# Side-chain preferences at the surface of a DUF4292 protein

The surface covered by the binder is a patch of β-strands and their neighbouring loops, where hydrophobic side chains lie among polar and charged ones. It belongs to a DUF4292 domain-containing protein from an Acidobacteriota bacterium, and the binder is a helical miniprotein of 65 residues.

Target sequence, possibly a single domain: MPRVLAFLAIATILAGCRTARPAGEETPVAPLTSASPADAARQLTVRRAQLTGERSLLRIRATNGDRSQSFRAQLQIDNSNRMLLTAYTPLGTTAIRLYADASEVTFINDLEGTWWHGTTADFANSFGFFGTTSPYSMALLIVGLPAEGSITYDYAATGLSRANVGDVAVTYDPPSYPPQHVTIARGSQKLEIETLESAMTTARVAKPEAANGYRCCVAPRL

Starting binder: MTAEEIALYEYVYSFDPMFFLEFLGFEPTEEDKRRYRRNKRYARYLLEKGDAEKLRKFLKKIRRN

Structure prediction before any mutation:
Amino acid sequence: MPRVLAFLAIATILAGCRTARPAGEETPVAPLTSASPADAARQLTVRRAQLTGERSLLRIRATNGDRSQSFRAQLQIDNSNRMLLTAYTPLGTTAIRLYADASEVTFINDLEGTWWHGTTADFANSFGFFGTTSPYSMALLIVGLPAEGSITYDYAATGLSRANVGDVAVTYDPPSYPPQHVTIARGSQKLEIETLESAMTTARVAKPEAANGYRCCVAPRL
Amino acid sequence: MTAEEIALYEYVYSFDPMFFLEFLGFEPTEEDKRRYRRNKRYARYLLEKGDAEKLRKFLKKIRRN
């Protein structure tokens, strides 16, 4: 018991440092300043067009009905429709990795040493939150950038204030770029996302590979 | 704390992957849910006892299936 408590204190301090992954050249995301909501929309469209990639460290609280769980995660996107979400244990090691591009999805459960791979079509009826648009488009919204698709936007002079994707509501409170707090809600499901760090990067998102000995599942399961 | 104790601690106290799958729109089977709960309960027991041999064997078992 004392060894576990002492380790928890040390691991908490170290977790932020160990979750960082060096990748390409990084620069801070410059805050948006604009004269009006319309000017913000134009500026964000330009920033989206000039995007090489972004890496964000997030704190996520996921709620489904009466159940909720919180964790830290890193979100990486590039300019070629690739995204990688890495969720961390409380000690800062990798628990789960979710990769997606235009054609395929890979899900890795590092806690149990399993993985699943499928096409985007295999996810068509089973994406949950991410199934209302592409995972890449949802990742863009999480980092506060407009995405392609049937999405309606509200802007403030400081960034996006809302995005609606079918029955999924994305709210930014306060409206800011980079975003501080993003809430994604659908029915009884909600993600509350706090941005802890963000950086523009030139690194491309690499498709992850499961380590030797991981068991490949036919369908997503743990 | 040993590497095995660290790994088992993270297994016990990490978020629930079944919950994460539900967010992605996948429905875990009742068997999968029961197996995960059973495994987590046993992992917590082993961590409290500090039995390094059983810890190591259990981690190897759940990774190999």

Every structure and every verdict on binding comes from computation, not measurement. Each candidate is made from the incumbent, the best design so far, and compared with it. Substitutions are always in the binder.

## The first two helices

With P17->S, predicted affinity roughly matches that of the incumbent. The proline, in helix 2, packs on target L111, whereas serine hydrogen-bonds to target N109. The exchange appears even, and it is not retained.

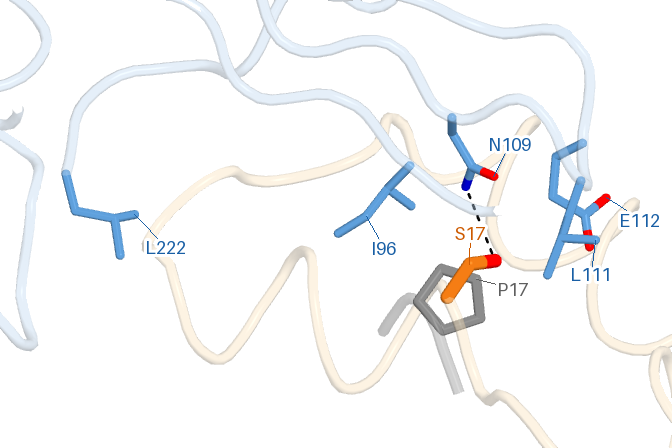
P17->S near target N109 and L111, with the old side chain gray, the new one orange and target residues blue. These views use one predicted model apiece and draw its polar contacts as dashes; only those that persist from model to model count as bonds in the text.

The interaction made by P17->S/R64->G is also predicted to keep about the same strength. Serine again reaches target N109. The arginine, near the binder's C-terminus, has no steady contact, and glycine only grazes target N212 and G213. The pose shifts, but the incumbent stands.

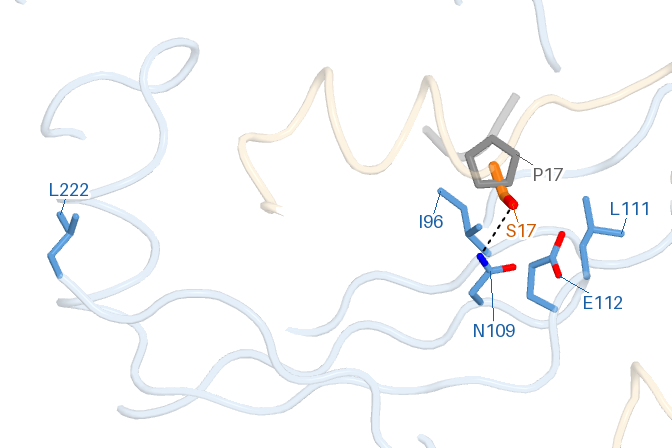
P17->S beside target I96, N109 and L111.

The E10->L/F19->Y candidate is predicted to bind less tightly and is set aside. In the incumbent, binder E10 hydrogen-bonds to target T89 and T93, while binder F19 lies across target A62 to N64 and R67 to Q69. Leucine cannot make those side-chain bonds, and tyrosine adds a hydroxyl to accommodate. With no reliable pose, neither can be singled out.

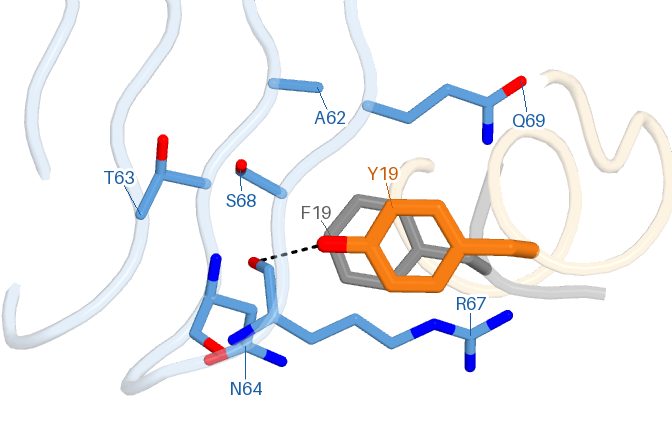
F19->Y with target A62, T63, N64, R67, S68 and Q69.

## Helix 2 and its surroundings

Owing to P17->S/F26->Y/D32->E, the modelled complex strengthens, and this candidate becomes the incumbent. Serine bonds to target N109 as before. In the loop after helix 2, the phenylalanine packs on target P220, whereas tyrosine packs on target F127 and hydrogen-bonds to the backbone of target A219. Position 32 stays marginal. Since serine alone is neutral, tyrosine is a plausible contributor, though its effect is not isolated.

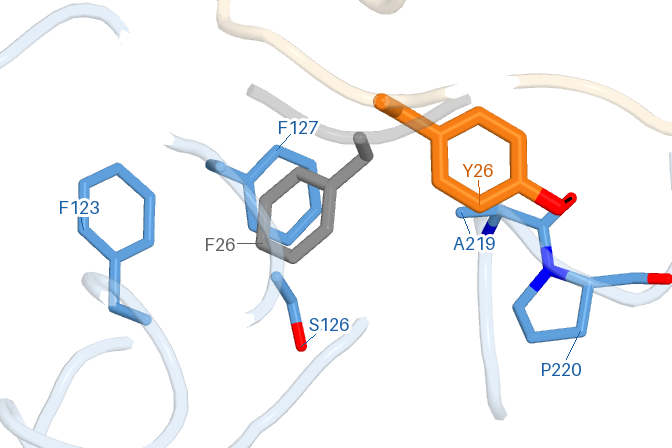
F26->Y among target F127, A219 and P220.

With D16->R/R35->F, predicted affinity falls far below the incumbent's, and the pair is dropped. Binder D16 forms a salt bridge with target R67, so arginine here would replace attraction with repulsion. That may outweigh any relief from removing binder R35, which sits near the like charge of target R215. No dependable pose emerges to test this reading.

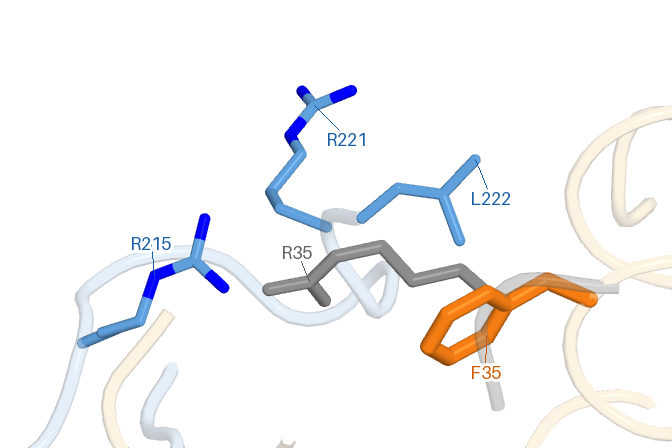
R35->F near target R215, R221 and L222.

The interaction made by F23->W loses predicted strength, so phenylalanine stays. This helix 2 residue packs among target A62, T63, F129 and Q189 to L191. Tryptophan keeps most of that packing and adds hydrogen bonds to the backbone of target T63 and K190. The contacts do not explain the loss, although the larger ring may fit less comfortably.

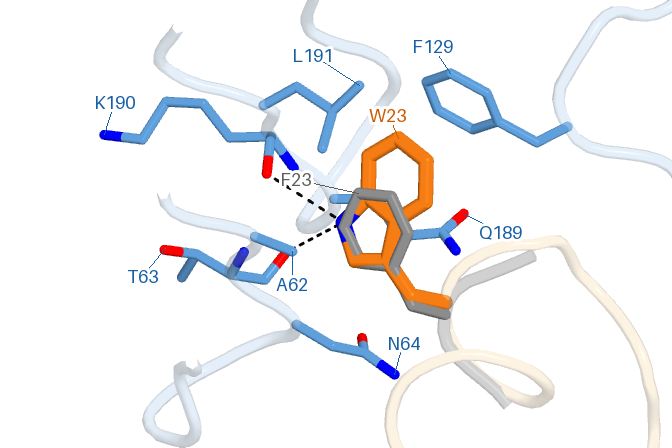
F23->W among target A62, T63, F129, K190 and L191.

## Helix 4 and the central contacts

The A52->S candidate is expected to bind about as tightly as the incumbent and is not adopted. Neither residue makes steady contact from this helix 4 position, consistent with the lack of effect.

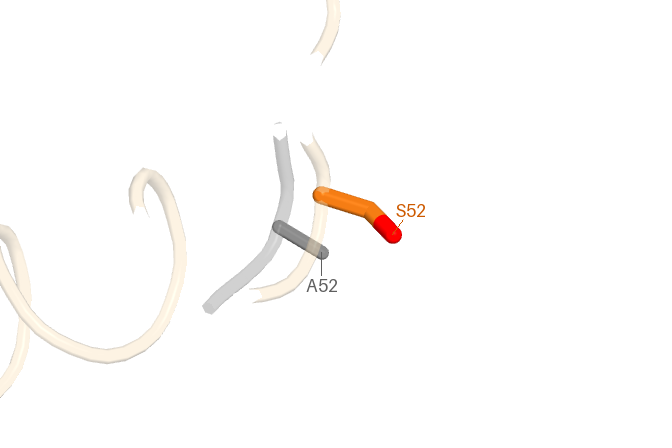
A52->S, with no target residue close enough to draw.

Owing to E10->S/F19->E/G25->N, the modelled complex weakens, and the incumbent remains. Serine packs on target T89 but lacks the glutamate's hydrogen bonds. At position 19, broad aromatic packing shrinks to contact with target R67, which now forms a salt bridge with the new glutamate and loses the one with binder D16. Asparagine, replacing a loop glycine that hardly meets the target, bonds to target Q189. The new polar contacts apparently do not repay the combined losses.

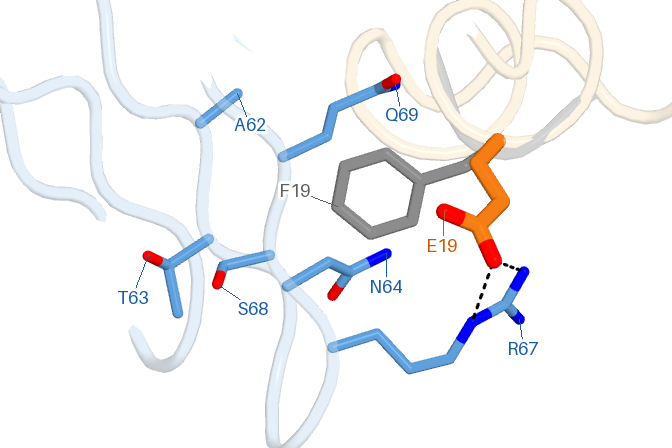
F19->E beside target N64, R67, S68 and Q69.

With S17->N/R64->E, predicted affinity drops sharply, and neither substitution is kept. Binder S17 bonds to target N109, and binder R64 only brushes target G213 and R215. Because proline also serves at position 17, losing the serine's bond seems an insufficient cause. Asparagine's shape or the charge reversal could matter, but the pose is too uncertain to say.

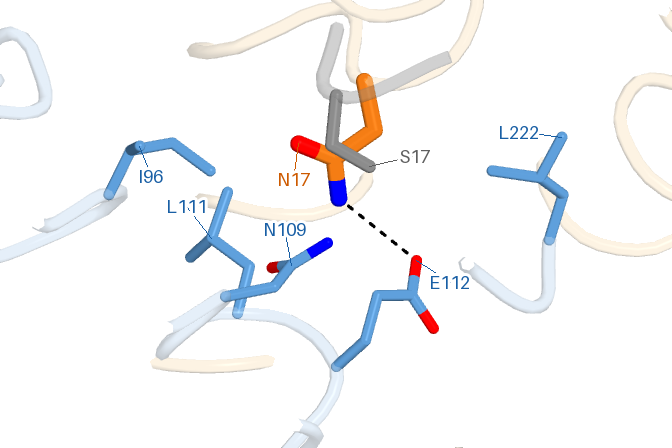
S17->N near target I96, N109 and L111.

The interaction made by F15->M is predicted to lose strength, and the candidate is discarded. From the loop between the first two helices, phenylalanine packs on target Q69, F71, A87, A95, I96 and L111. Methionine retains only target F71 and A95, suggesting that a slender chain cannot fill the space a ring occupies.

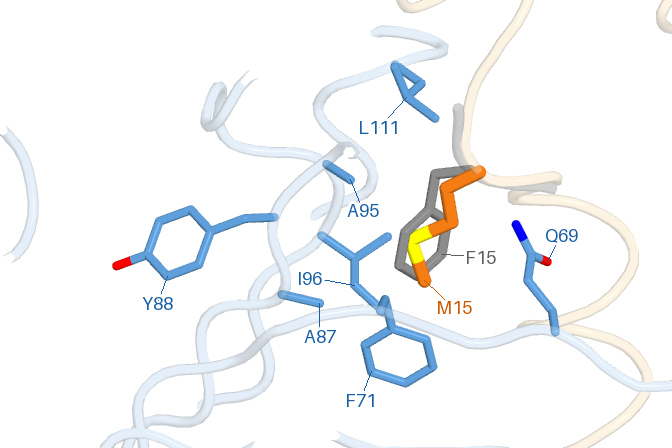
F15->M among target F71, A87, A95, I96 and L111.

The Y36->F candidate is predicted to bind less tightly and is not carried forward. In helix 3, tyrosine only skims target E112, whereas phenylalanine packs on it. Elsewhere, binder D16 loses its salt bridge with target R67. That may account for the decline, though its link to the missing hydroxyl is unclear.

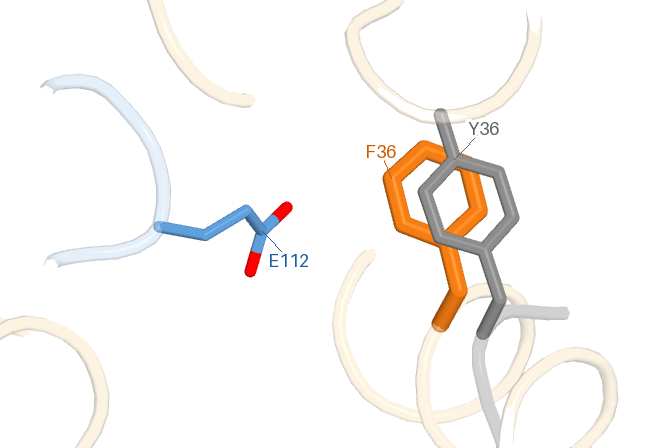
Y36->F beside target E112.

## The hydrophobic face and its margins

Owing to L21->M, the modelled complex strengthens, giving a new incumbent. Leucine, in helix 2, packs on target F107 and V218, while methionine packs on target F107 and F127. Its flexible, sulfur-containing chain probably suits these aromatic neighbours. Backbone hydrogen bonds also appear between binder Y26 and target S126, and between binder N65 and target R215.

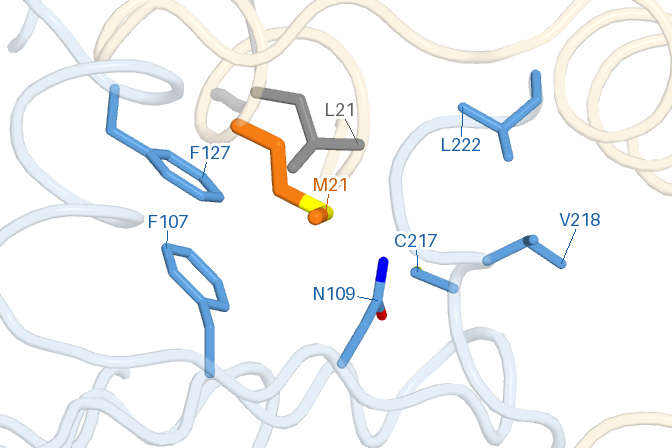
L21->M near target F107, F127 and V218.

With L8->A, predicted affinity rises above the incumbent's, and the substitution is retained. Neither residue makes steady target contact from helix 1, so any effect is presumably indirect. Binder F15 trades target Q69 for Y88, binder R63 gains packing on target L111, and binder N65 loses its backbone bond. These shifts offer no clear explanation.

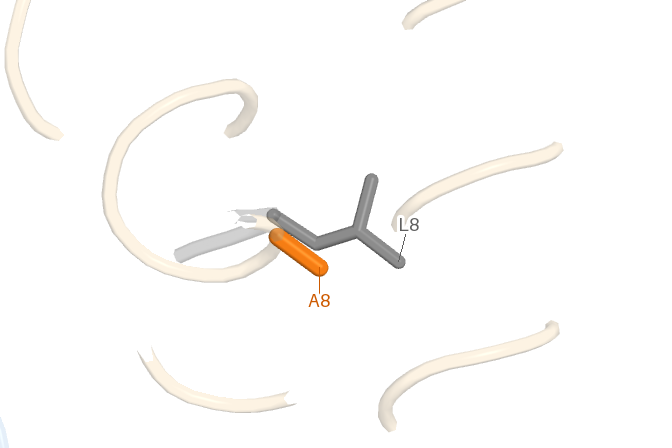
L8->A, with the old binder laid onto the new pose and no target residue close enough to draw.

The interaction made by I6->L/R64->G gains predicted strength, and this candidate becomes the incumbent. In helix 1, isoleucine scarcely reaches target L91, whereas leucine packs on it. Position 64 stays peripheral, near target G213. Better hydrophobic contact is a reasonable explanation, but the leucine is never tested alone.

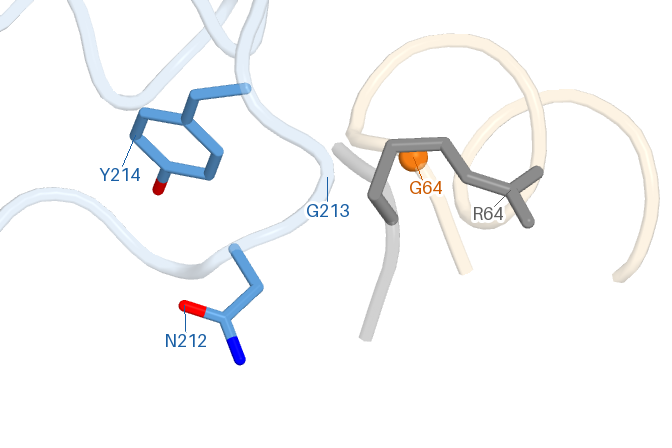
R64->G near target N212, G213 and Y214.

## Contacts with the target's loops

The Y11->R candidate is predicted to bind far less tightly and is rejected. Tyrosine, in helix 1, packs on target L111 and E112 and hydrogen-bonds to the latter. Arginine might seem a natural partner for that glutamate, yet it packs on target L91 instead. The salt bridge from binder K40 to target E112 also disappears, as do hydrogen bonds from binder E10 and R63 to the target backbone. The ring seems to support a wider network.

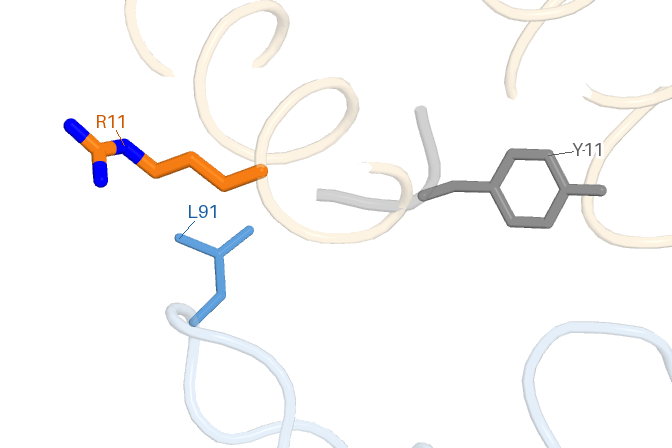
Y11->R near target L91, with the old binder laid onto the new pose.

Owing to Y26->D, the modelled complex weakens greatly, so tyrosine stays. Aspartate still touches target F127 but loses the backbone hydrogen bond to target S126, and binder L24 no longer packs on target F129. A short, charged side chain is probably a poor substitute for a ring beside this aromatic surface.

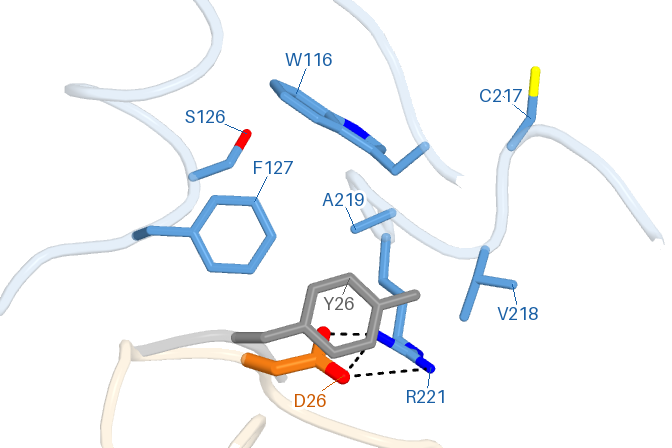
Y26->D near target W116, S126 and F127.

With E32->Q/I62->F, predicted affinity is much reduced, and the incumbent holds. Glutamine, in helix 3, turns a glancing contact into a hydrogen bond with the backbone of target C217. In helix 4, phenylalanine extends the isoleucine's packing on target E112 to L111. However, binder R63 loses its bonds to the backbone of target D110 and L111, and binder M21 leaves target F127. The bulkier ring may displace its neighbour, though either substitution could be responsible.

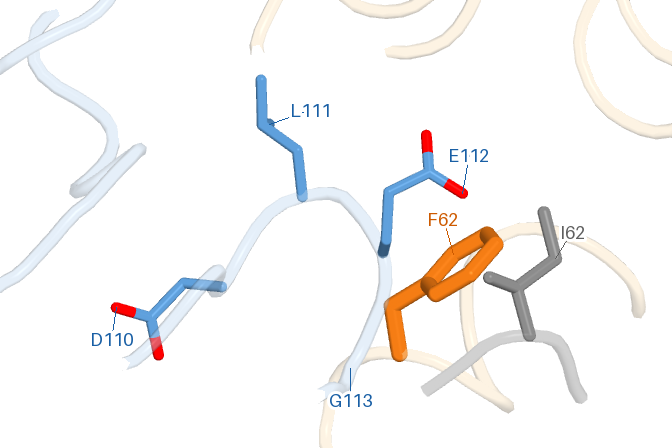
I62->F beside target D110 to G113, with the old binder laid onto the new pose.

## The interface as a whole

The best design carries I6->L/L8->A/P17->S/L21->M/F26->Y/D32->E/R64->G. It is predicted to bind far more tightly than the starting binder, through a confidently modelled interface.

Final binder: MTAEELAAYEYVYSFDSMFFMEFLGYEPTEEEKRRYRRNKRYARYLLEKGDAEKLRKFLKKIRGN

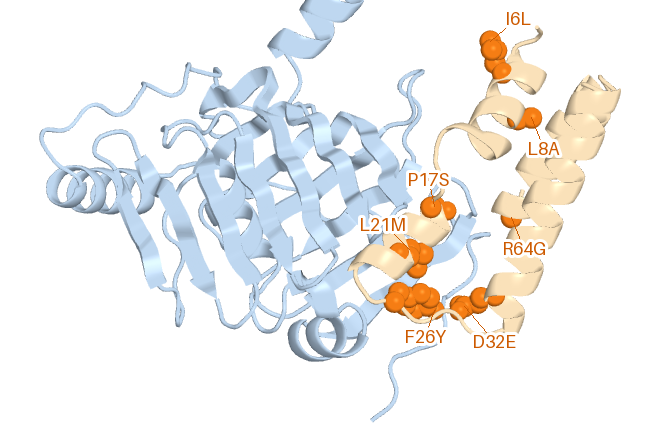
The whole final complex, with the target pale blue, the binder pale orange and side chains that differ from the start as orange spheres.

The predictions favor a hydrophobic centre, with phenylalanine at binder positions 15 and 23 and methionine at 21, against target F107 and F127. Binder F19, F20 and L24 complete this face, although none is varied alone. Tyrosine is favored at 11 and 36, beside target E112, and an aromatic residue at 26, beside target F127.

Around this centre, the favored design keeps acidic side chains at binder position 10, for target T89 and T93, and at 16, for target R67. Binder K40 pairs with target E112, R63 bonds to the backbone of target D110 and L111, and L6 packs on target L91. Alanine is preferred to leucine at binder position 8, while 17 accepts serine or proline.

The predictions disfavor a charged residue in place of the ring at binder position 11 or 26, a slimmer side chain at 15 and a larger one at 23. They also caution against adding hydrogen bonds or salt bridges at the expense of established contacts.